Biochemist: The target is a DUF4913 domain-containing protein from Nocardia: MPITSQDLVANHLEAVVRAAQARIDRYHAPEAPVWETEPALAVQDLAEILRGIRFTPTFPSLGRFVDDFLAKRHARQVTDINEVVWCPEWWQHAEALWKFGLLWQGYEHVRATGGPLEMSDFALHHIDPHMREMFDPRGPFKFCSVRHGHKDMLKPLPSRIDKAPDGLFAGPPTTTATLTVA

The starting design is a 74-residue minibinder: SEALKKALRKIQEEKERVERWLKETEEEIEEAEEEGDDEEKLERLKKRKKRYENLIVGIDLVIDELEEEIKEEQ

In silico complex, binder last:
């Protein structure tokens, strides 16, 4: 299932709250900074948090993010003799749903909270590597093409935990089980 | 709306933590004044108290913004 805008907003606000908690803890530490008698400095120090609260995604869905931004910004030669492949029905690939979902979340977060260079860093460190893997002729779009469309030829890697020894992955129960988004 | 309400509850919990630190600091100031501790220690405690008071002002602005956003969703 693709990540929703509700999931994205929730994850963004959780990150904003976590940053606030870390900032607040800093003022309790023995080496806390010596600001200050001025309330305005505390407000300024929390200003990133205030900006993050007023948050509306630029793109209303993962699909709009990919169509209007991610794919649109990547002009590539995708002929049969090229070293770049693409699937026009990318949502049929679990890896694309997952990684493009991560990119959409990161893009929207950096746009809302970032300073002058954070978007360039996001592109260099997150967009470019993920797109390089997606474009790779050996990657998830291997049997797909712009000309011929999606070919359902790759299968998920087999993993048979039902054949693992009993108790190998046992641990205490938790109410905060990690969300896994396909 | 649920995400905003969750954020509000967590920030309200943080405000309660800082209020406890402030109260503890106020008690330390009172004790230091009664025992006649040196002036340097008393000044450190008073600066710490002011730091928490300023932090609460900032946290209250965050709370106000969260409450406003929640109201606008209704």
């Amino acid at each position: 299932m693709p990540i929703t805008s509700q999931d994205l907003v929730a994850n963004h606000l959780e990150a904003v709250v976590r940053a606030a908690q870390a900032r607040i803890d800093r003022y309790h530490a023995p080496e806390a900074p010596v600001w200050e008698t001025e309330p305005a400095l505390a407000v300024q120090d929390l200003a990133e948090i205030l900006r993050g609260i007023r948050f509306t995604p630029t793109f209303p869905s993962l699909g709009r993010f990919v169509d209007d931004f991610l794919a649109k910004r990547h002009a590539r030669q995708v002929t049969d003799i090229n070293e770049v492949v693409w699937c026009p029905e990318w949502w049929q690939h679990a890896e694309a749903l997952w990684k493009f979902g991560l990119l959409w979340q990161g893009y929207e977060h950096v746009r809302a909270t970032g300073g002058p260079l954070e978007m360039s860093d996001f592109a260099l460190h997150h967009i470019d590597p993920h797109m390089r893997e997606m474009f790779d002729p050996r990657g998830p779009f291997k049997f797909c093409s712009v000309r011929h469309g999606h070919k359902d030829m790759l299968k998920p890697l087999p993993s048979r935990i039902d054949k693992a020894p009993d108790g190998l992955f046992a641990g205490p129960p938790t109410t905060t089980a990690t969300l896994t988004v396909a | 709306s649920e995400a905003l309400k969750k954020a509000l509850r967590k920030i309200q919990e943080e405000k309660e933590r800082v209020e406890r630190w402030l109260k503890e600091t106020e008690e330390e100031i009172e004790e230091a004044e009664e025992e006649g501790d040196d002036e340097e220690k008393l000044e450190r405690l008073k600066k710490r108290k002011k730091r928490y008071e300023n932090l609460i002002v900032g946290i209250d602005l965050v709370i106000d913004e969260l409450e406003e956003e929640i109201k606008e969703e209704q």

Where do they meet?

Structural biologist: Two binder helices lie against a mostly helical site. Helix 1 follows the target from Ala10 to His28, while helix 2 crosses Ile24 and Tyr27 and continues from Pro39 to Arg54. All the structures and binding effects here are predictions, not measurements.

Biochemist: Does V57Y, in helix 2, damage the interface?

Structural biologist: No, it is predicted to benefit binding. Valine touches the target's Val43; tyrosine keeps that contact and reaches Pro39 too, probably because its ring covers more nonpolar surface. The mutation carries forward.

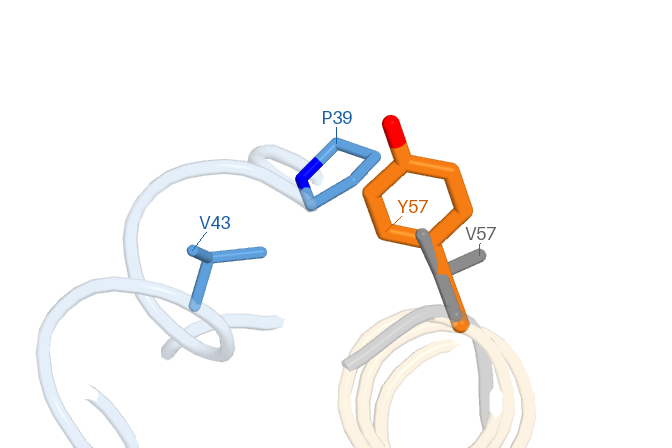
V57Y beside the target's Pro39 and Val43, with the old side chain gray, the new one orange and target residues blue. Each close-up shows one of several predicted models, with close polar atoms joined by dashes; the text goes by what most predictions agree on, which may be fewer bonds.

Biochemist: Would N54K, also in helix 2, bind better or worse than the best design so far?

Structural biologist: Far worse, by prediction. Both side chains touch the target's Pro39, but the binder shifts and its Tyr57 loses the target's Val43. A long, charged lysine may not fit where the compact amide does.

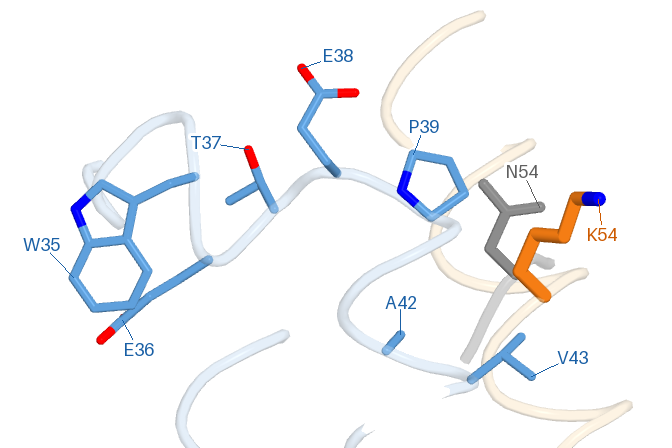
N54K with the target's Trp35 through Pro39, Ala42 and Val43.

Biochemist: Does E69D, near the end of helix 2, disrupt association?

Structural biologist: Yes, severely in the model. Glutamate rests against the target's Arg54. Aspartate forms a salt bridge with it, but the binder moves and its Glu65 stops nestling against the target's Ile53 and Arg54. The shorter acid may reach its partner at the expense of neighboring contacts.

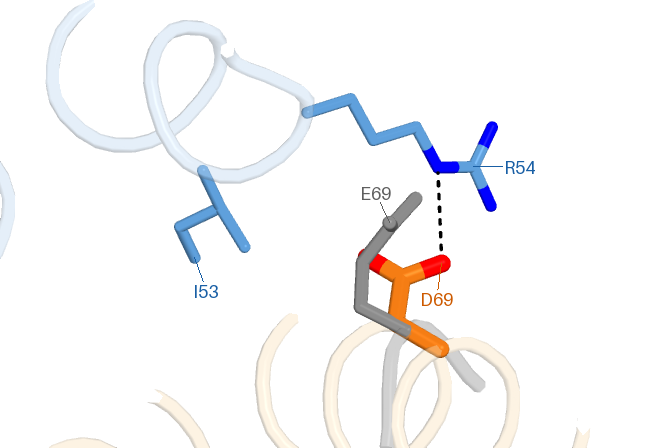
E69D with the target's Ile53 and Arg54.

Biochemist: What does W21Y/L55E/I59V do to the strength of the complex?

Structural biologist: It is predicted to weaken it greatly, leaving no reliable placement for the binder. Trp21 in helix 1 and Leu55 and Ile59 in helix 2 all meet the target's Ile24, with the first two also covering His28 and Tyr27, respectively. Two smaller side chains and a charge plausibly spoil this hydrophobic cluster, though their effects can't be separated.

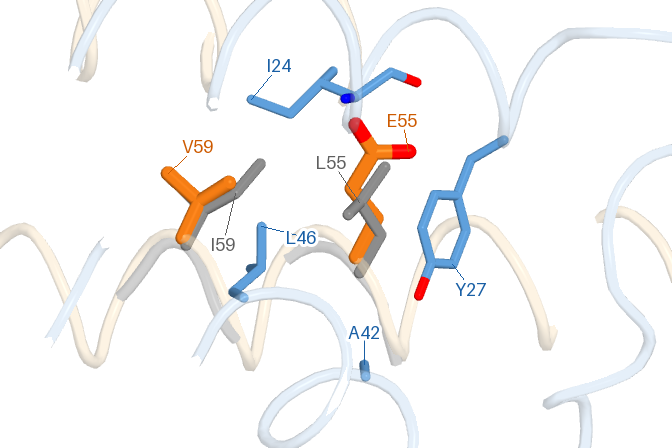
L55E and I59V laid onto the earlier pose, with the target's Ile24, Tyr27, Ala42 and Leu46.

Biochemist: Does L4T/L55K/L66P weaken or strengthen association?

Structural biologist: It weakens it sharply in the prediction, and the binding arrangement becomes uncertain. The three leucines, spread over both helices, cover the target's Leu13, Ile24 with Tyr27, and Ile53, respectively. Threonine offers less nonpolar surface, lysine brings a charge and proline disrupts helices, so any could contribute.

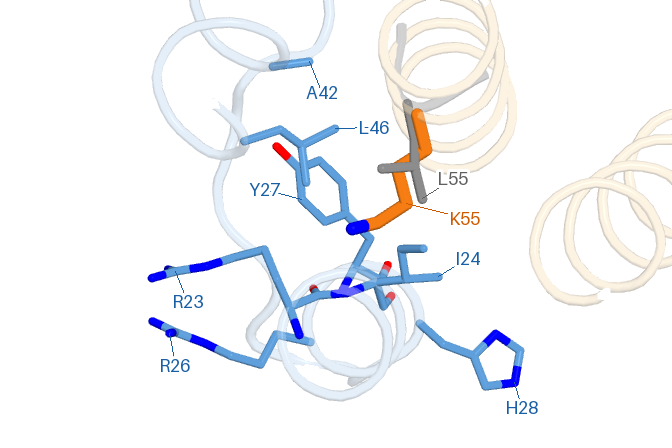
L55K laid onto the earlier pose, with target residues including Ile24, Tyr27 and Leu46.

Biochemist: Is K50A, in helix 2, a weaker or stronger partner?

Structural biologist: Apparently neither; predicted binding is about the same. Lysine lies against the target's Thr37, while alanine makes no lasting contact. The binder's Arg51 picks up Thr37, which may compensate. Lys50 stays.

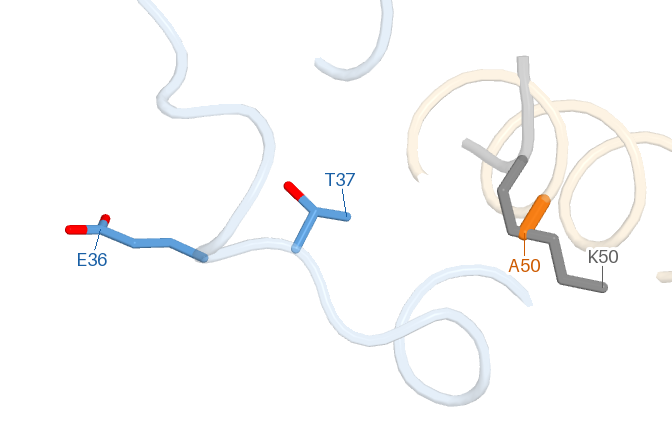
K50A with the target's Glu36 and Thr37.

Biochemist: Does A3F, at the start of helix 1, harm the interface?

Structural biologist: Yes, predicted binding suffers badly. Alanine sits against the target's Ala10, whereas phenylalanine only grazes the target's Ala47, with the binder docked differently. The ring may be too bulky for the original fit.

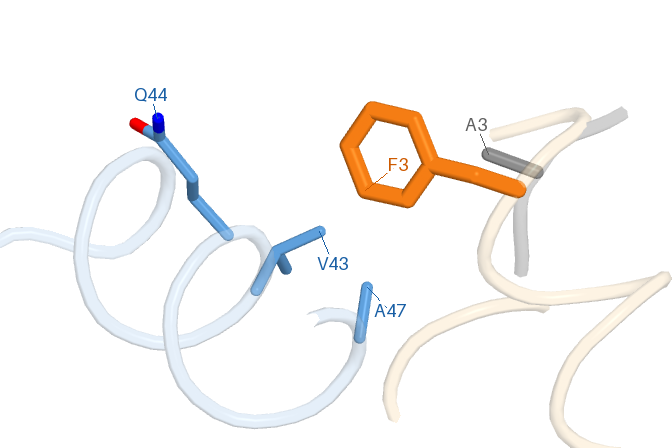
A3F with the old binder laid onto the new pose, near the target's Val43, Gln44 and Ala47.

Biochemist: If I order R17K/R51A/E65L, should I expect better or worse binding?

Structural biologist: Better, according to the prediction, and all three carry forward. In helix 1, Lys17 preserves arginine's salt bridge to the target's Asp25. In helix 2, Ala51 gives up arginine's hydrogen bond to the target's Tyr27 backbone and its contact with Ala32, but touches Tyr27, Trp35 and Pro39. Leu65 loses glutamate's salt bridge to the target's Arg54, still touches it and Ile53, and adds Leu50.

Elsewhere, the binder's Arg48 and Tyr52 gain the target's Trp35 and Tyr27, respectively, and its Asn54 hydrogen-bonds to the Pro39 backbone. Closer nonpolar contact may explain the gain, but no single mutation can take credit.

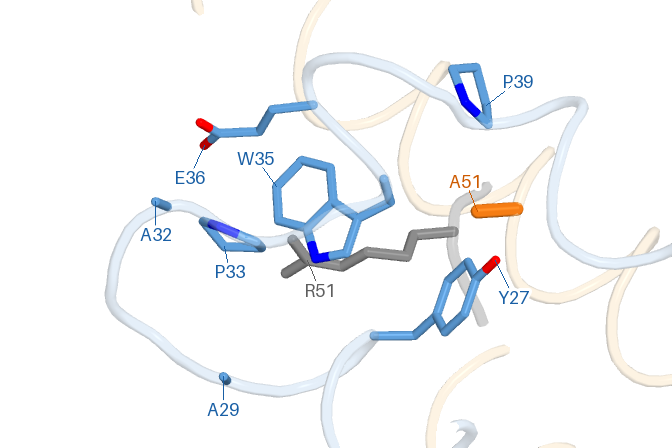
R51A with target residues including Tyr27, Ala32, Trp35 and Pro39.

Biochemist: Does E14Y/K47S/G58V disrupt association?

Structural biologist: Yes, the predicted loss is large, with no dependable docking. Glu14 in helix 1 lies against the target's Gln21 and Ile24, despite the like charge of nearby Asp25. In helix 2, Lys47 skims the target's Trp35, Glu36 and Pro39, and Gly58 skims Leu46. Tyrosine or valine might crowd the interface, but the cause is unresolved.

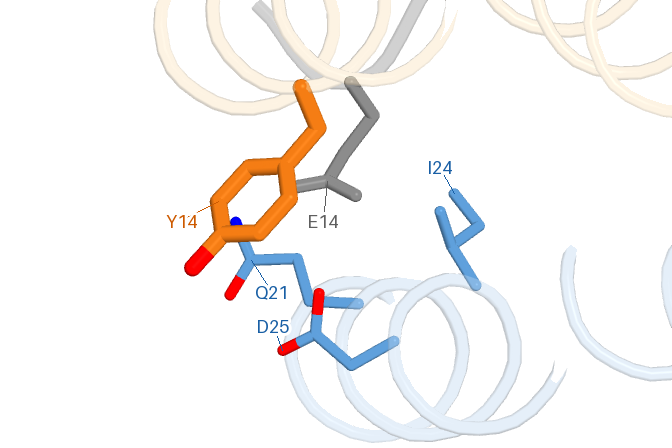
E14Y with the target's Gln21, Ile24 and Asp25.

Biochemist: What does I59Q, in helix 2, do to the complex?

Structural biologist: It greatly weakens it in the model, which no longer places the binder with confidence. Isoleucine meets the target's Ile24, and a polar amide is probably a poor substitute against that hydrocarbon side chain.

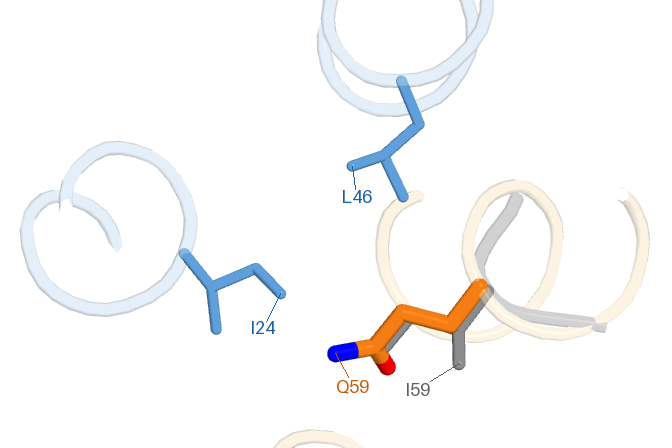
I59Q laid onto the earlier pose, with the target's Ile24 and Leu46.

Biochemist: Does I11W, in helix 1, weaken or strengthen association?

Structural biologist: It is expected to weaken it substantially, and no convincing arrangement emerges. Isoleucine rests on the target's Val17. Tryptophan is also hydrophobic, so its size and shape are the likelier problem.

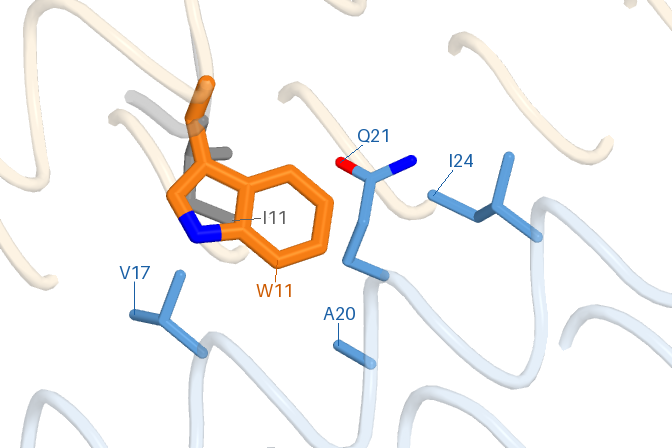
I11W with the target's Val17, Ala20, Gln21 and Ile24.

Biochemist: Is V62D, in helix 2, a weaker or stronger partner?

Structural biologist: Much weaker, the prediction suggests, with the binder's position left in doubt. Valine touches the target's Leu50 and Ile53. Aspartate would presumably have to shed water there without a compensating charge.

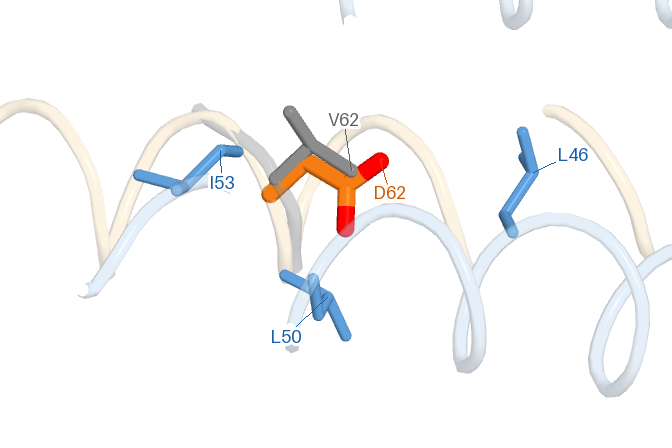
V62D laid onto the earlier pose, with the target's Leu46, Leu50 and Ile53.

Biochemist: Does E14H/R48M/L65M damage the interface?

Structural biologist: Yes, predicted binding falls steeply. His14 keeps the target's Gln21 and Ile24 and replaces the like-charge pairing with a hydrogen bond to Asp25. Met48, in helix 2, retains the target's Trp35, which the binder's Lys47 now also contacts. But Met65 only brushes the target's Leu50 and Arg54, losing leucine's contact with Ile53, and the binder's Ala51 loses Pro39. That looser fit may outweigh the new bond, though no mutation is isolated.

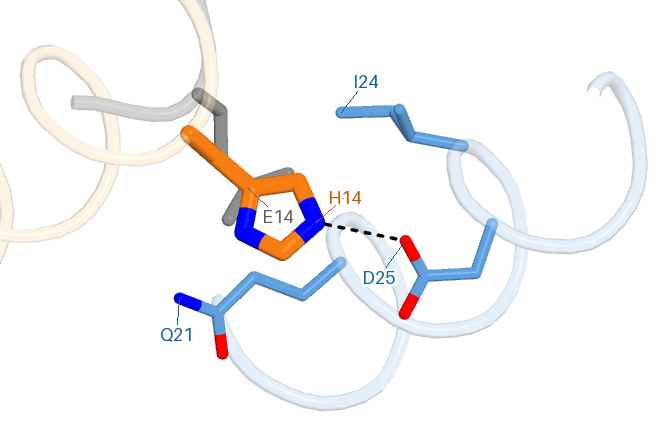
E14H with the target's Gln21, Ile24 and Asp25.

Biochemist: Would A3E/Y52N/L61M bind better or worse?

Structural biologist: Far worse, as computed, without a trustworthy binding geometry. Glutamate introduces charge where Ala3 meets the target's Ala10. In helix 2, asparagine removes the Tyr52 ring that lies against the target's Tyr27, while Leu61 has only a glancing contact with the target's Leu50 to lose. The first two look costlier, but that is inference.

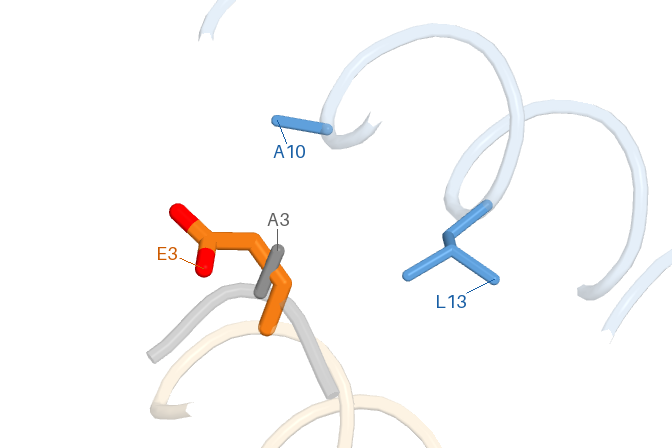
A3E with the target's Ala10 and Leu13.

Biochemist: Does V62I disrupt association?

Structural biologist: No, it is predicted to promote it, and it carries forward. Isoleucine keeps valine's contacts with the target's Leu50 and Ile53 and adds Leu46 and Ile49. The binder's Ala51 and Asn54 lose, respectively, a contact and a backbone hydrogen bond with the target's Pro39, and its Leu55 loses Ala42. Filling this hydrophobic patch seems worth more, consistent with aspartate faring so poorly here.

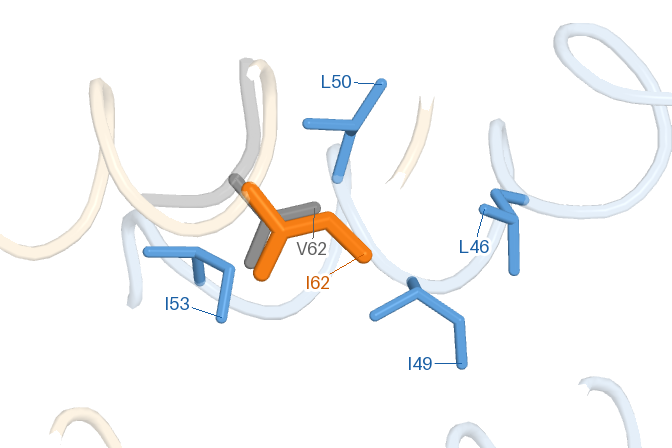
V62I with the target's Leu46, Ile49, Leu50 and Ile53.

Biochemist: What does L65I do to the strength of the complex?

Structural biologist: Nothing notable in the prediction. Leucine touches the target's Leu50 and Ile53; isoleucine touches Ile53 and Arg54. Trading one contact for another apparently evens out, and Leu65 stays.

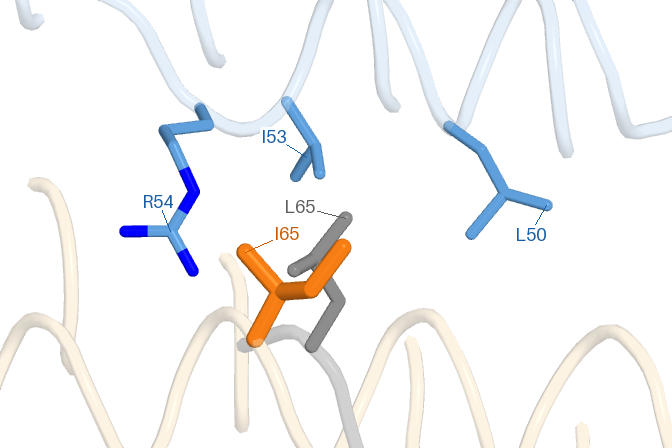
L65I with the target's Leu50, Ile53 and Arg54.

Biochemist: Which design is best overall?

Structural biologist: R17K/R51A/V57Y/V62I/E65L, which has a confidently modelled interface and is predicted to bind far better than the start: SEALKKALRKIQEEKEKVERWLKETEEEIEEAEEEGDDEEKLERLKKRKKAYENLIYGIDLIIDLLEEEIKEEQ

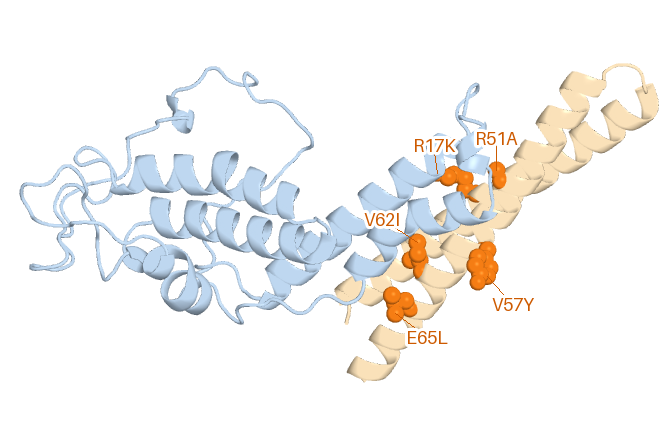
The final complex, with the target pale blue, the binder pale orange and side chains that differ from the start as orange spheres.

Biochemist: So what does this target want from a binder?

Structural biologist: The predictions favor well-fitted hydrophobic side chains. The binder's Trp21, Leu55 and Ile59 surround the target's Ile24, with Tyr52 against Tyr27 and His28. Along helix 2, they favor tyrosine at 57 by the target's Val43, isoleucine at 62 amid Leu46, Ile49, Leu50 and Ile53, and leucine or isoleucine at 65.

Around that core, the favored design keeps a positive charge at 17 for the target's Asp25, compact asparagine at 54, and glutamates at 68 and 69 for the target's Arg54. The lysine at 50 appears dispensable.

The predictions argue against large aromatics at 3 and 11, glutamine at 59, aspartate at 62 or 69, and lysine at 54. Charge at 55 and proline at 66 are also suspect, though they appear only alongside other mutations.